The starting design was an antibody Fv that sat across a helical surface and the following loop of a DNA binding HTH domain-containing protein from Alphaproteobacteria. All structures and outcomes here were computed, and none was checked by experiment.

Target sequence: MPEQQALTPSNTGLPPSSATSQTVEALRRILVGHTIADVERHLILDTLTYCLGNRTHAARILGISIRTLRNKLNEYMEAGFPVPEPGQKPALAA

Starting design: VH: QVQLVQSGAEVKKPGASVKVSCKASGYTFTKYAIHWVRQAPGQGLEWMGYIAPAEGGTKYNEKFKGKATMTSDTSASTAYMELSSLRSDDTAVYYCARLTWMTDETEAYWGQGTTVTVSS VL: DIVMTQSPSTLSASVGDRVTITCKASQSIEDELAWYQQKPGKAPKLLISDASTLLSGVPSRFSGSGSGTEFTLTISSLQPDDFATYFCQQYYSTPWTFGQGTKLEIK

Predicted structure:
């Protein structure tokens, strides 16, 4: 479903929802050319990091079942990608 | 059909190192991680970590960081675990295992175990 | 680390008995719990995953239940082949951790 895009002046104090909508559209355009699998993996792992490893919360945000999420995380582990743990803070750079 | 065959028992002195091998057959080696689990005599099981052979990615139980090093040789379908600076409390049976918890692929395959004895 | 505590540590029973082994987690692991059987000198054998899902080839007298922090393994009618040590394991969060084991002995 295409998202509505409104051009707003920067630094006008407009509600974050307008900036969020523009941000989502920009991200969507940047994703063209990437595989669904790569986009999915990064989105899932980044969402899980945002949730501090809370899988139930991440599944709700992602709109998928907890069972689907666990299967994806196990697939990523088997492929050698690091998977955030429940209840742990993300590692800081440096 | 899936088999994990481990190297033979080892007897070592404190301060030495040991490298245990785990040869996989009956499946595509690079598709699944290999986990390592130890069992001290008369004790329960401790998960040590895993290696994912496709990219060589590892995850270690913090207890064993600096003690254990996990590697693999994809051309030989073999995973390795090296234990360094051995102490008597490293005496245990060490298992390799392929453990998968996916909805339609929950499977567990274990090697026969490798006994490592550290005595002075 | 998530501590898994099994009870009892040792259980004596006769062929035909119904036995129950309990496993408690120090925090919620949802349903990400496995049960293993281990005989002397052998690697563990996976019986149950996701707290209650019986693996293919495992006799139907084995069953598992529970979620959150408390789980049970039940053998409805004990057979001679069932005398072994049983472990629970959580795979909710690394490090994966095992219960200390329950040794099931012939009475």
């Amino acid at each position: 479903m295409p998202e509505q895009q409104a051009l707003t002046p920067s630094n006008t104090g407009l509600p974050p929802s307008s900036a969020t909508s523009q941000t989502v559209e920009a991200l969507r355009r940047i994703l063209v050319g990437h595989t669904i699998a790569d986009v999915e993996r990064h989105l899932i792992l980044d969402t899980l990091t945002y949730c501090l490893g809370n899988r139930t919360h991440a599944a709700r945000i992602l709109g998928i079942s907890i069972r689907t999420l666990r299967n994806k995380l196990n697939e990523y582990m088997e492929a050698g990608f690091p998977v955030p743990e429940p209840g742990q803070k993300p590692a800081l750079a440096a | 059909q899936v088999q994990l065959v481990q190297s033979g028992a080892e007897v070592k002195k404190p301060g030495a190192s040991v490298k245990v091998s785990c040869k996989a057959s009956g499946y595509t080696f690079t598709k699944y991680a290999i986990h390592w689990v130890r069992q001290a005599p008369g004790q329960g099981l401790e998960w040590m970590g895993y290696i994912a052979p496709a990219e060589g990615g590892t995850k270690y139980n913090e207890k064993f960081k600096g003690k254990a090093t996990m590697t693999s040789d994809t051309s030989a379908s073999t995973a390795y675990m090296e234990l360094s600076s051995l102490r008597s409390d490293d005496t245990a049976v060490y298992y390799c295992a392929r453990l998968t918890w996916m909805t339609d692929e929950t499977e567990a395959y274990w090697g026969q175990g490798t006994t490592v004895t550290v005595s002075s | 680390d998530i501590v898994m505590t099994q009870s009892p540590s040792t259980l004596s029973a006769s062929v035909g008995d119904r036995v129950t082994i309990t496993c408690k987690a120090s925090q919620s692991i949802e349903d990400e719990l496995a049960w293993y059987q281990q005989k002397p000198g052998k690697a563990p054998k996976l019986l149950i995953s996701d707290a209650s899902t019986l693996l293919s080839g495992v006799p139907s007298r084995f069953s598992g239940s529970g979620s959150g922090t408390e789980f049970t393994l039940t053998i409805s009618s004990l057979q001679p082949d069932d005398f072994a040590t049983y472990f629970c394991q959580q795979y909710y969060s690394t490090p994966w951790t095992f219960g200390q084991g329950t040794k099931l002995e012939i009475k």

Binder residues carry H: for the heavy chain or L: for the light chain, and target residues have no prefix. Numbering is sequential along each chain.

In the starting model, Glu78 lay against H:Tyr32 and was hydrogen-bonded to H:Thr100 and the backbone of H:Ala33. H:Tyr50 rested on Met77, while H:Met102 and H:Thr103 covered the helix around Asn71. The light chain met a basic patch, where L:Asp31 formed a salt bridge with Arg70 and L:Glu32 paired with Arg55 and Arg70. In the target's loop, H:Lys59 and L:Thr94 held Glu85, and L:Tyr92 and L:Ser93 leaned on Pro86.

The first mutant, H:G57Y in CDR-H2, was predicted to bind more strongly than the starting design. Glycine had made no lasting contact, whereas tyrosine lay against Gly80 and Pro82. An aromatic ring suits the exposed backbone of a glycine and the nonpolar ring of a proline, which probably explained the gain. This mutant became the reference, the best design so far and the base for further changes.

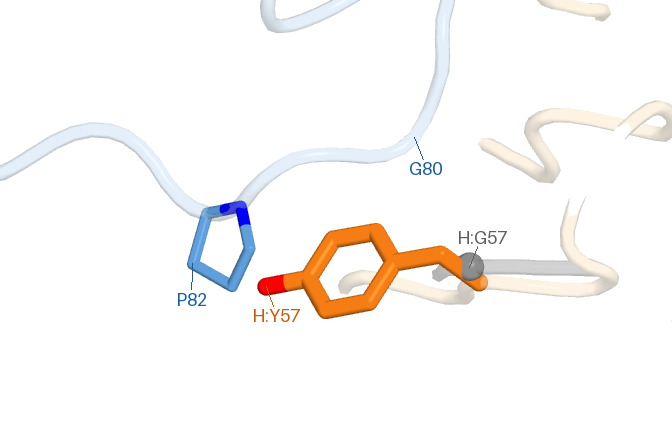
H:G57Y beside Gly80 and Pro82, with the old side chain in gray, the new one in orange and target residues in blue. Each close-up shows one of several predicted models, with close polar atoms joined by dashes; only those that persist from model to model count as bonds in the text.

With H:T100A engineered into CDR-H3, the binder was predicted to be a far looser partner for the target. Alanine lacks the hydroxyl that threonine had offered to Glu78, so the lost hydrogen bond was the likely cause. The mutant could not be placed reliably on the target, however, and its contacts were unknown. Threonine stayed.

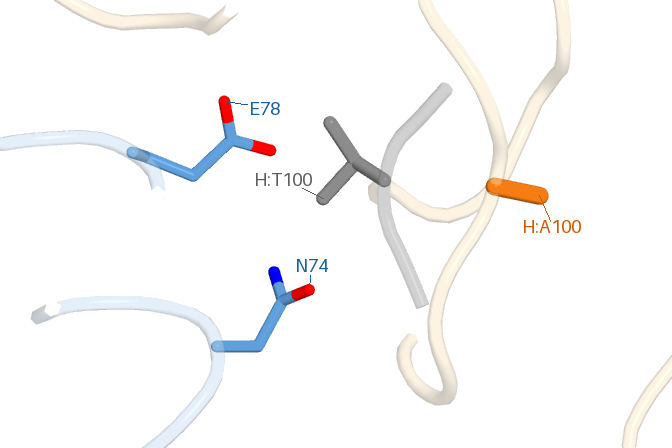
H:T100A overlaid on the reference pose, with Asn74 and Glu78.

Judged against the reference, H:M102S in CDR-H3 together with L:S93R in CDR-L3 improved predicted binding. H:Met102 had lain against Asn71, Asn74 and Glu75, while the smaller serine only grazed the asparagines. L:Ser93 had rested on Pro86; arginine hydrogen-bonded to that residue's backbone and lay along Glu85, whose charge it complements. H:Ala33 also settled against Glu78. Neither change was tested alone, so the credit could not be divided, and both entered the reference.

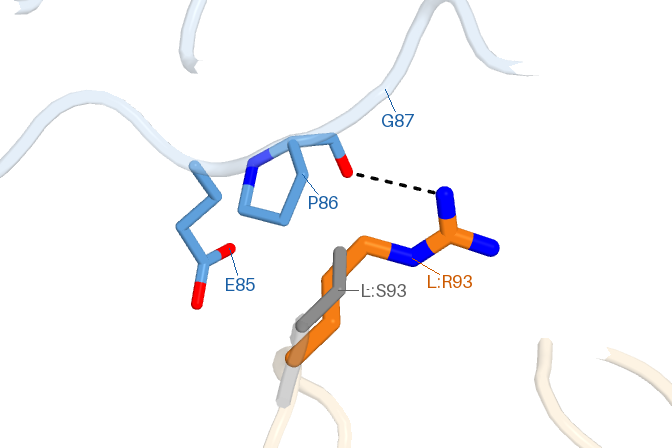
L:S93R with Glu85, Pro86 and Gly87 of the target.

The H:Y57R mutant was predicted to associate far less readily than the reference and was dropped. Arginine reached Gly80 and Pro82 just as tyrosine had, so the contacts alone did not explain the loss. A flexible, charged side chain may have been a poor substitute for a flat ring on this uncharged patch.

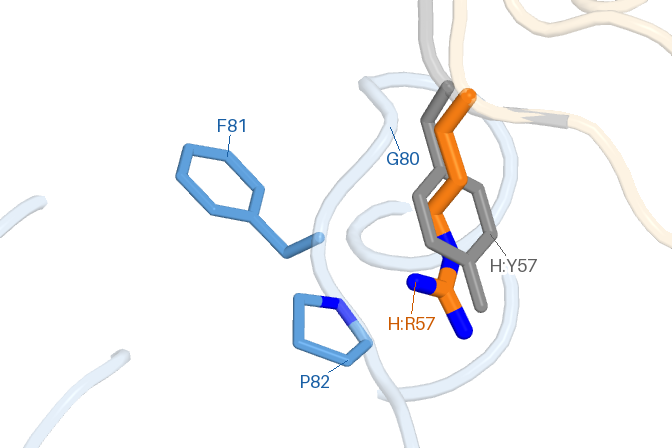
H:Y57R beside Gly80, Phe81 and Pro82.

Computed binding after L:D31G in CDR-L1 was far worse than that of the reference. Aspartate had formed a salt bridge with Arg70, and the glycine mutant gave no dependable bound arrangement. Removing a countercharge from the basic patch was a plausible cause, perhaps compounded by a more flexible loop. Aspartate was retained.

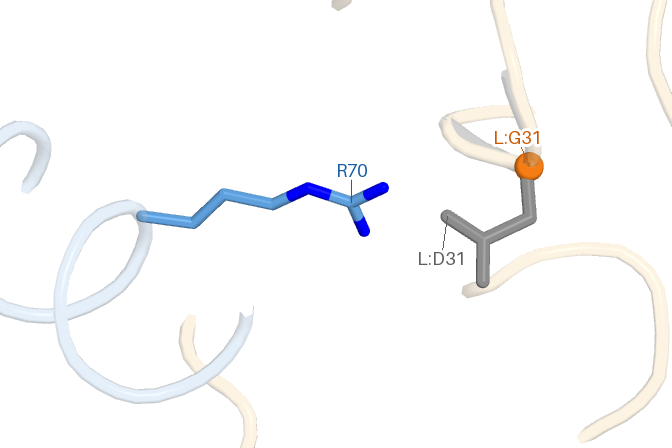
L:D31G superimposed on the reference pose, with Arg70.

When H:S102N was tried, modelled binding held about steady. Serine had only brushed Asn71 and Asn74, whereas asparagine sat against Asn71 and hydrogen-bonded to it. A new polar contact may only repay the cost of shedding water, which would fit this result. The reference kept serine.

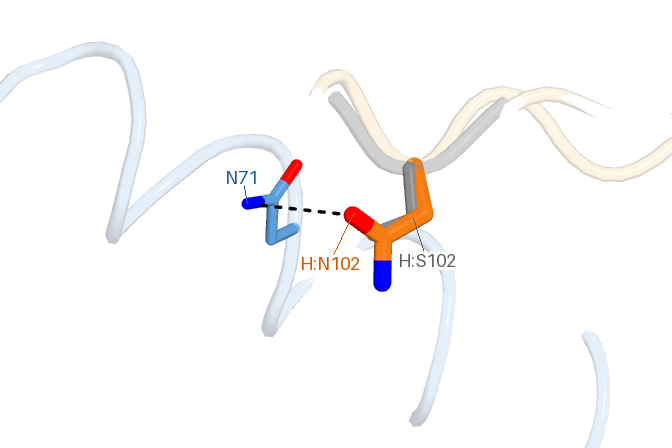
H:S102N next to Asn71 of the target.

The next mutant evaluated, H:W101F in CDR-H3, was expected to bind about as strongly as the reference. Tryptophan had hydrogen-bonded to Asn74 through its backbone, while phenylalanine made only glancing contact there. Neither that bond nor the larger ring appeared essential, and the change was not adopted.

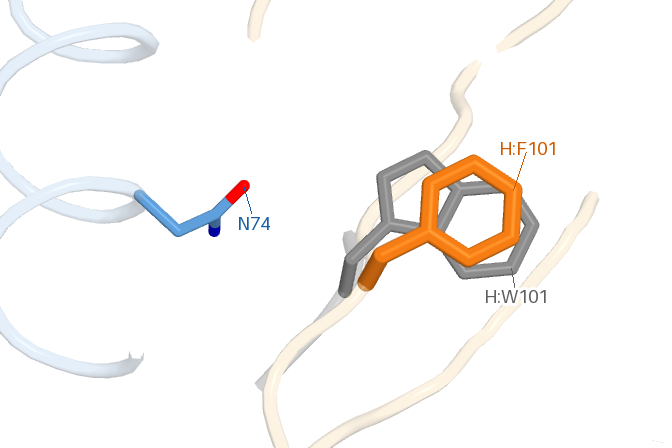
H:W101F next to Asn74 of the target.

Building L:E32W into CDR-L1 made the binder a much looser partner in the prediction. Glutamate had formed salt bridges with Arg55 and Arg70 and lain against the latter. With tryptophan, no trustworthy placement emerged. The bulky neutral ring probably left the arginines without a central countercharge and may also have crowded them. Glutamate stayed.

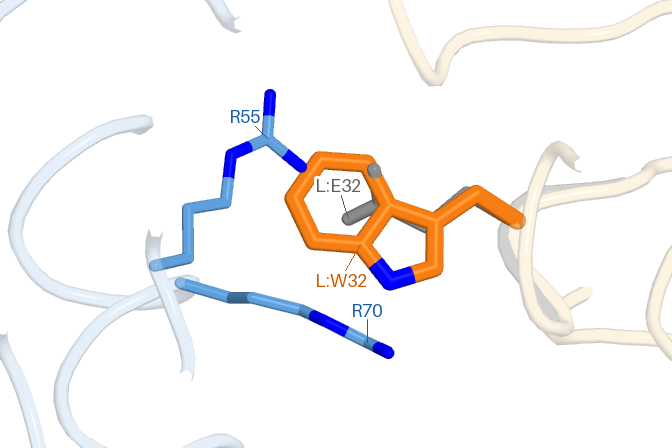
L:E32W laid over the reference pose, with Arg55 and Arg70.

Compared with the reference, L:Q27Y in CDR-L1 made little difference to predicted binding. Neither glutamine nor tyrosine kept in contact with the target, so the added ring apparently had nothing to rest on. The change was left out.

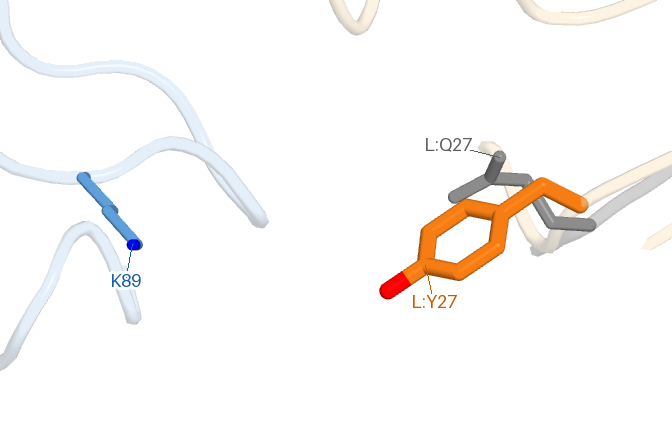
L:Q27Y shown with Lys89 of the target.

A mutant combining H:E55L in CDR-H2 with L:Y92F in CDR-L3 was modelled to associate about as readily as the reference. Leucine kept glutamate's contact with Gly80 and extended it to Phe81. L:Phe92 stayed on Pro86 but lacked the backbone hydrogen bond that tyrosine had made to Arg55. Elsewhere, H:Thr100 gained packing against Glu78. The changes may each have been neutral or may have offset one another, and neither was kept.

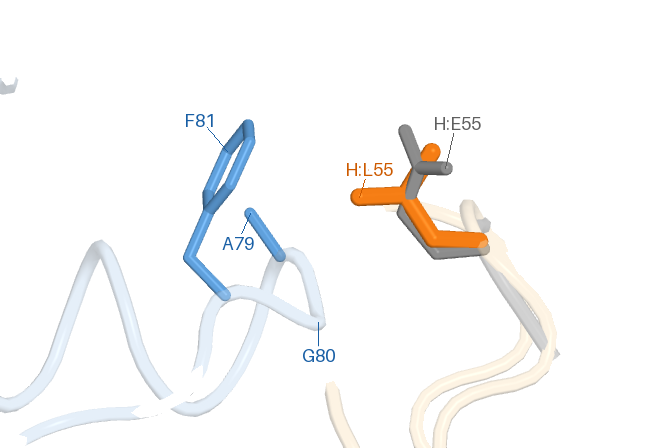
H:E55L beside Ala79, Gly80 and Phe81.

After H:A33S in CDR-H1 and H:D104E in CDR-H3, predicted binding was far worse than that of the reference. Serine preserved the backbone hydrogen bond to Glu78 but lost alanine's close fit against it. H:Asp104 had scarcely reached Asn71, and glutamate made no persistent contact. A hydroxyl may have been unwelcome so near Glu78, although this mutant alone could not assign the loss. Both changes were discarded.

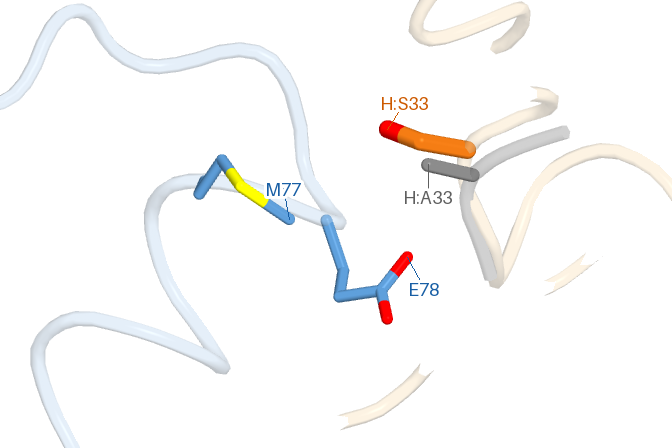
H:A33S with Met77 and Glu78 of the target.

With H:H35M in CDR-H1, modelled binding dropped sharply. Histidine had touched Met77 only lightly, and the mutant's position on the target was uncertain. So slight a contact did not explain so large a loss. This position usually lies near the junction of the variable domains, so histidine may have supported the surrounding loops. It was retained.

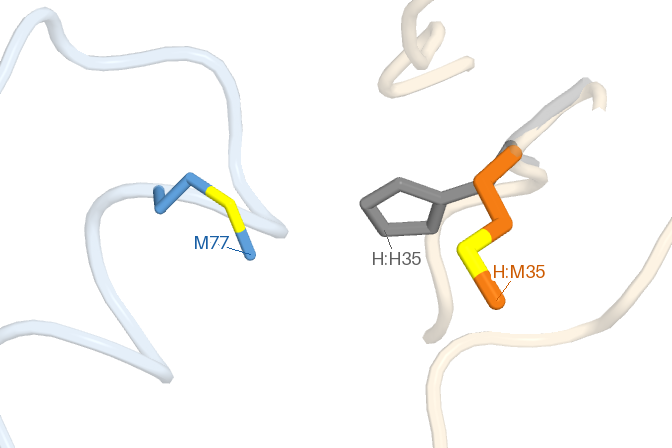
H:H35M overlaid on the reference pose, with Met77.

On evaluation, H:E55N was predicted to bind more strongly than the reference. Glutamate had simply rested on Gly80; asparagine did so too and added a hydrogen bond to its backbone, while H:Ala54 came against Ala79. Leucine had also removed the charge, without benefit in its paired mutant, so the short amide's hydrogen bonding seemed the better explanation. This mutant became the reference.

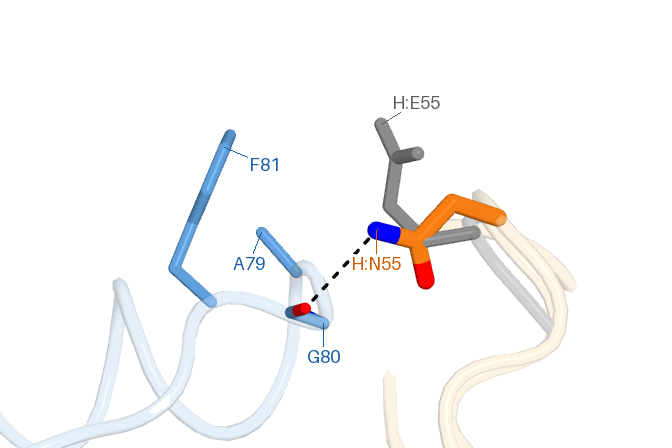
H:E55N beside Ala79, Gly80 and Phe81.

Introduced alone, H:D104E left the binder an essentially unchanged partner in the prediction. The faint contact with Asn71 disappeared, as did a salt bridge between L:Asp50 and Arg70, at no evident cost. This pointed to H:A33S as the damaging member of the earlier pair, though the reference had since changed at H:55. Aspartate stayed.

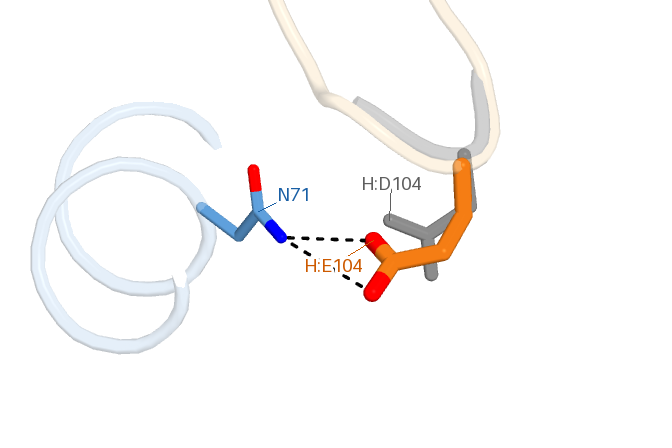
H:D104E shown with Asn71 of the target.

Judged against the reference, H:Y50W in CDR-H2 diminished predicted binding. Tryptophan lay on Met77 as tyrosine had, but H:Trp101 lost its backbone hydrogen bond to Asn74, and H:Thr103 lost its backbone and side-chain bonds to Asn71. The larger ring may have shifted the target helix away from CDR-H3. Tyrosine was kept.

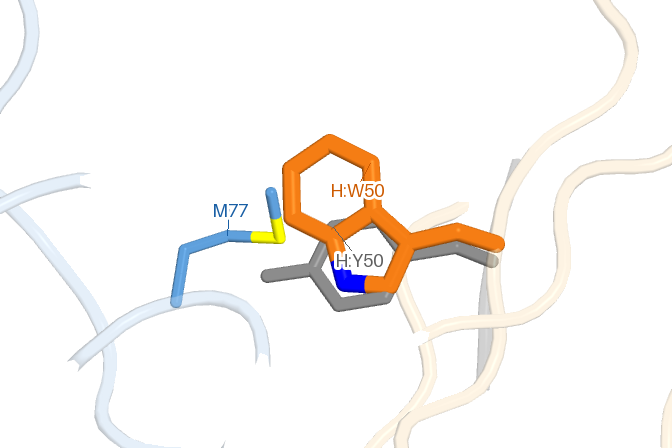
H:Y50W next to Met77 of the target.

The mutant carrying H:Y57P and H:T103Q was expected to associate far less readily than the reference, and its bound geometry could not be established. Tyrosine had covered Gly80 and Pro82, while threonine had leaned on Arg67 and hydrogen-bonded to Asn71. Proline removes the aromatic face and constrains the backbone, and glutamine may be too long to reproduce threonine's bonding. Either could have been responsible, and neither was carried forward.

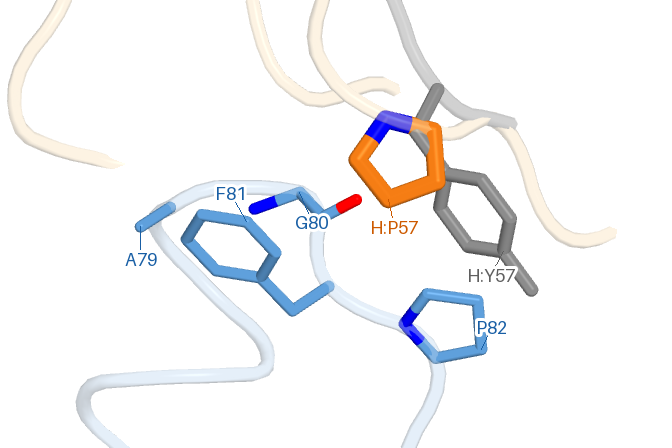
H:Y57P superimposed on the reference pose, with Ala79, Gly80, Phe81 and Pro82.

Computed binding after H:Y57N, paired with H:L99F in CDR-H3, was worse than that of the reference. Asparagine touched Gly80 and hydrogen-bonded to its backbone but gave up Pro82. Phenylalanine, like leucine, only skimmed Glu78. Nearby, H:Ala33 lost its packing on Glu78, H:Thr100 its hydrogen bond to Glu78, and H:Trp101 its backbone bond to Asn74. A new salt bridge from L:Asp31 to Arg67 evidently did not compensate. The missing tyrosine ring, added bulk near Glu78 or both may have mattered, and the reference stood.

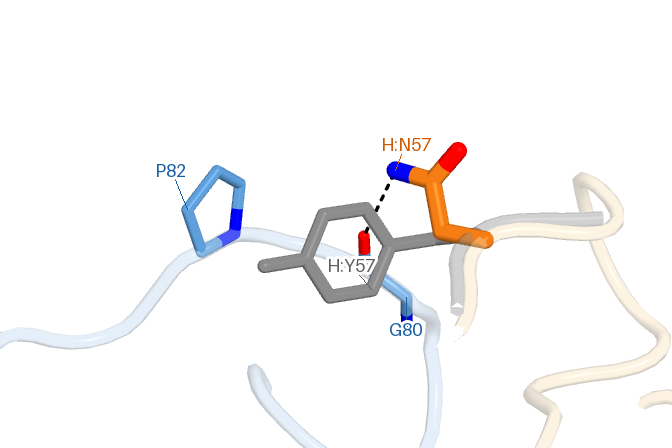
H:Y57N beside Gly80 and Pro82.

When H:W101F was tried again, now alongside H:Asn55, modelled binding held roughly level. As before, the backbone hydrogen bond to Asn74 gave way to a marginal contact, supporting the view that either aromatic residue could serve. Tryptophan remained.

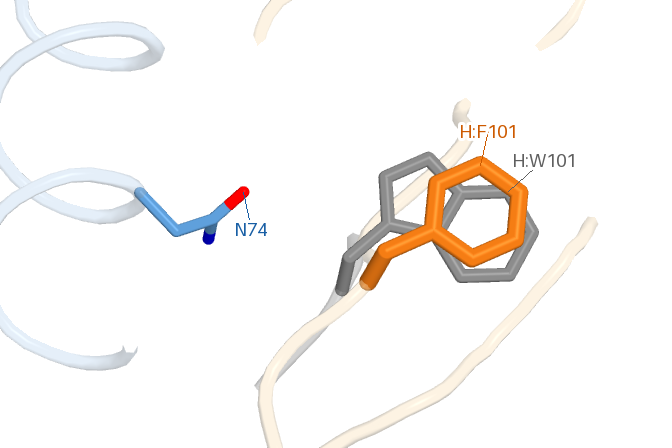
H:W101F shown with Asn74 of the target.

The best design overall carried H:E55N, H:G57Y, H:M102S and L:S93R. Its predicted binding was far better than that of the starting design, and its interface was modelled with confidence. In that complex, L:Arg93 lay against Glu85 and Gln88, and L:Asp50 joined L:Asp31 and L:Glu32 around Arg70.

Final design: VH: QVQLVQSGAEVKKPGASVKVSCKASGYTFTKYAIHWVRQAPGQGLEWMGYIAPANGYTKYNEKFKGKATMTSDTSASTAYMELSSLRSDDTAVYYCARLTWSTDETEAYWGQGTTVTVSS VL: DIVMTQSPSTLSASVGDRVTITCKASQSIEDELAWYQQKPGKAPKLLISDASTLLSGVPSRFSGSGSGTEFTLTISSLQPDDFATYFCQQYYRTPWTFGQGTKLEIK

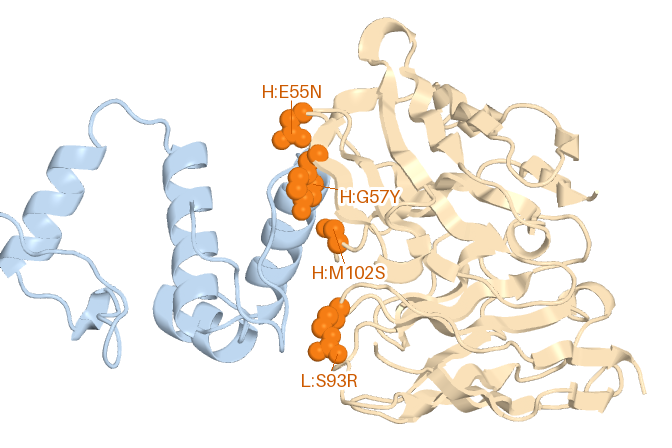
The whole final complex, with the target in pale blue, the binder in pale orange and side chains that differ from the start as orange spheres.

Against this target, the predictions favored a binder that met Arg55 and Arg70 with acidic side chains at L:31 and L:32, and fitted closely around Glu78 with a small nonpolar alanine at H:33 and a threonine hydroxyl at H:100. Along the same helix, they preferred tyrosine at H:50 on Met77, with histidine retained at H:35. H:Thr103 supplied hydrogen bonds to Asn71, although it was never changed alone.

On the target's loop, the predictions favored an aromatic ring at H:57 over Gly80 and Pro82 and a short amide at H:55 to reach the Gly80 backbone. H:Lys59 and L:Thr94 provided charge and hydrogen bonding at Glu85 but were never varied, and arginine at L:93 was supported only together with serine at H:102. The changes tried at L:27, H:101 and H:104 were tolerated. The models argued against removing the CDR-L1 acids that face the arginines, disturbing the residues around Glu78, enlarging H:50, or trading the ring at H:57 for a flexible, positively charged side chain.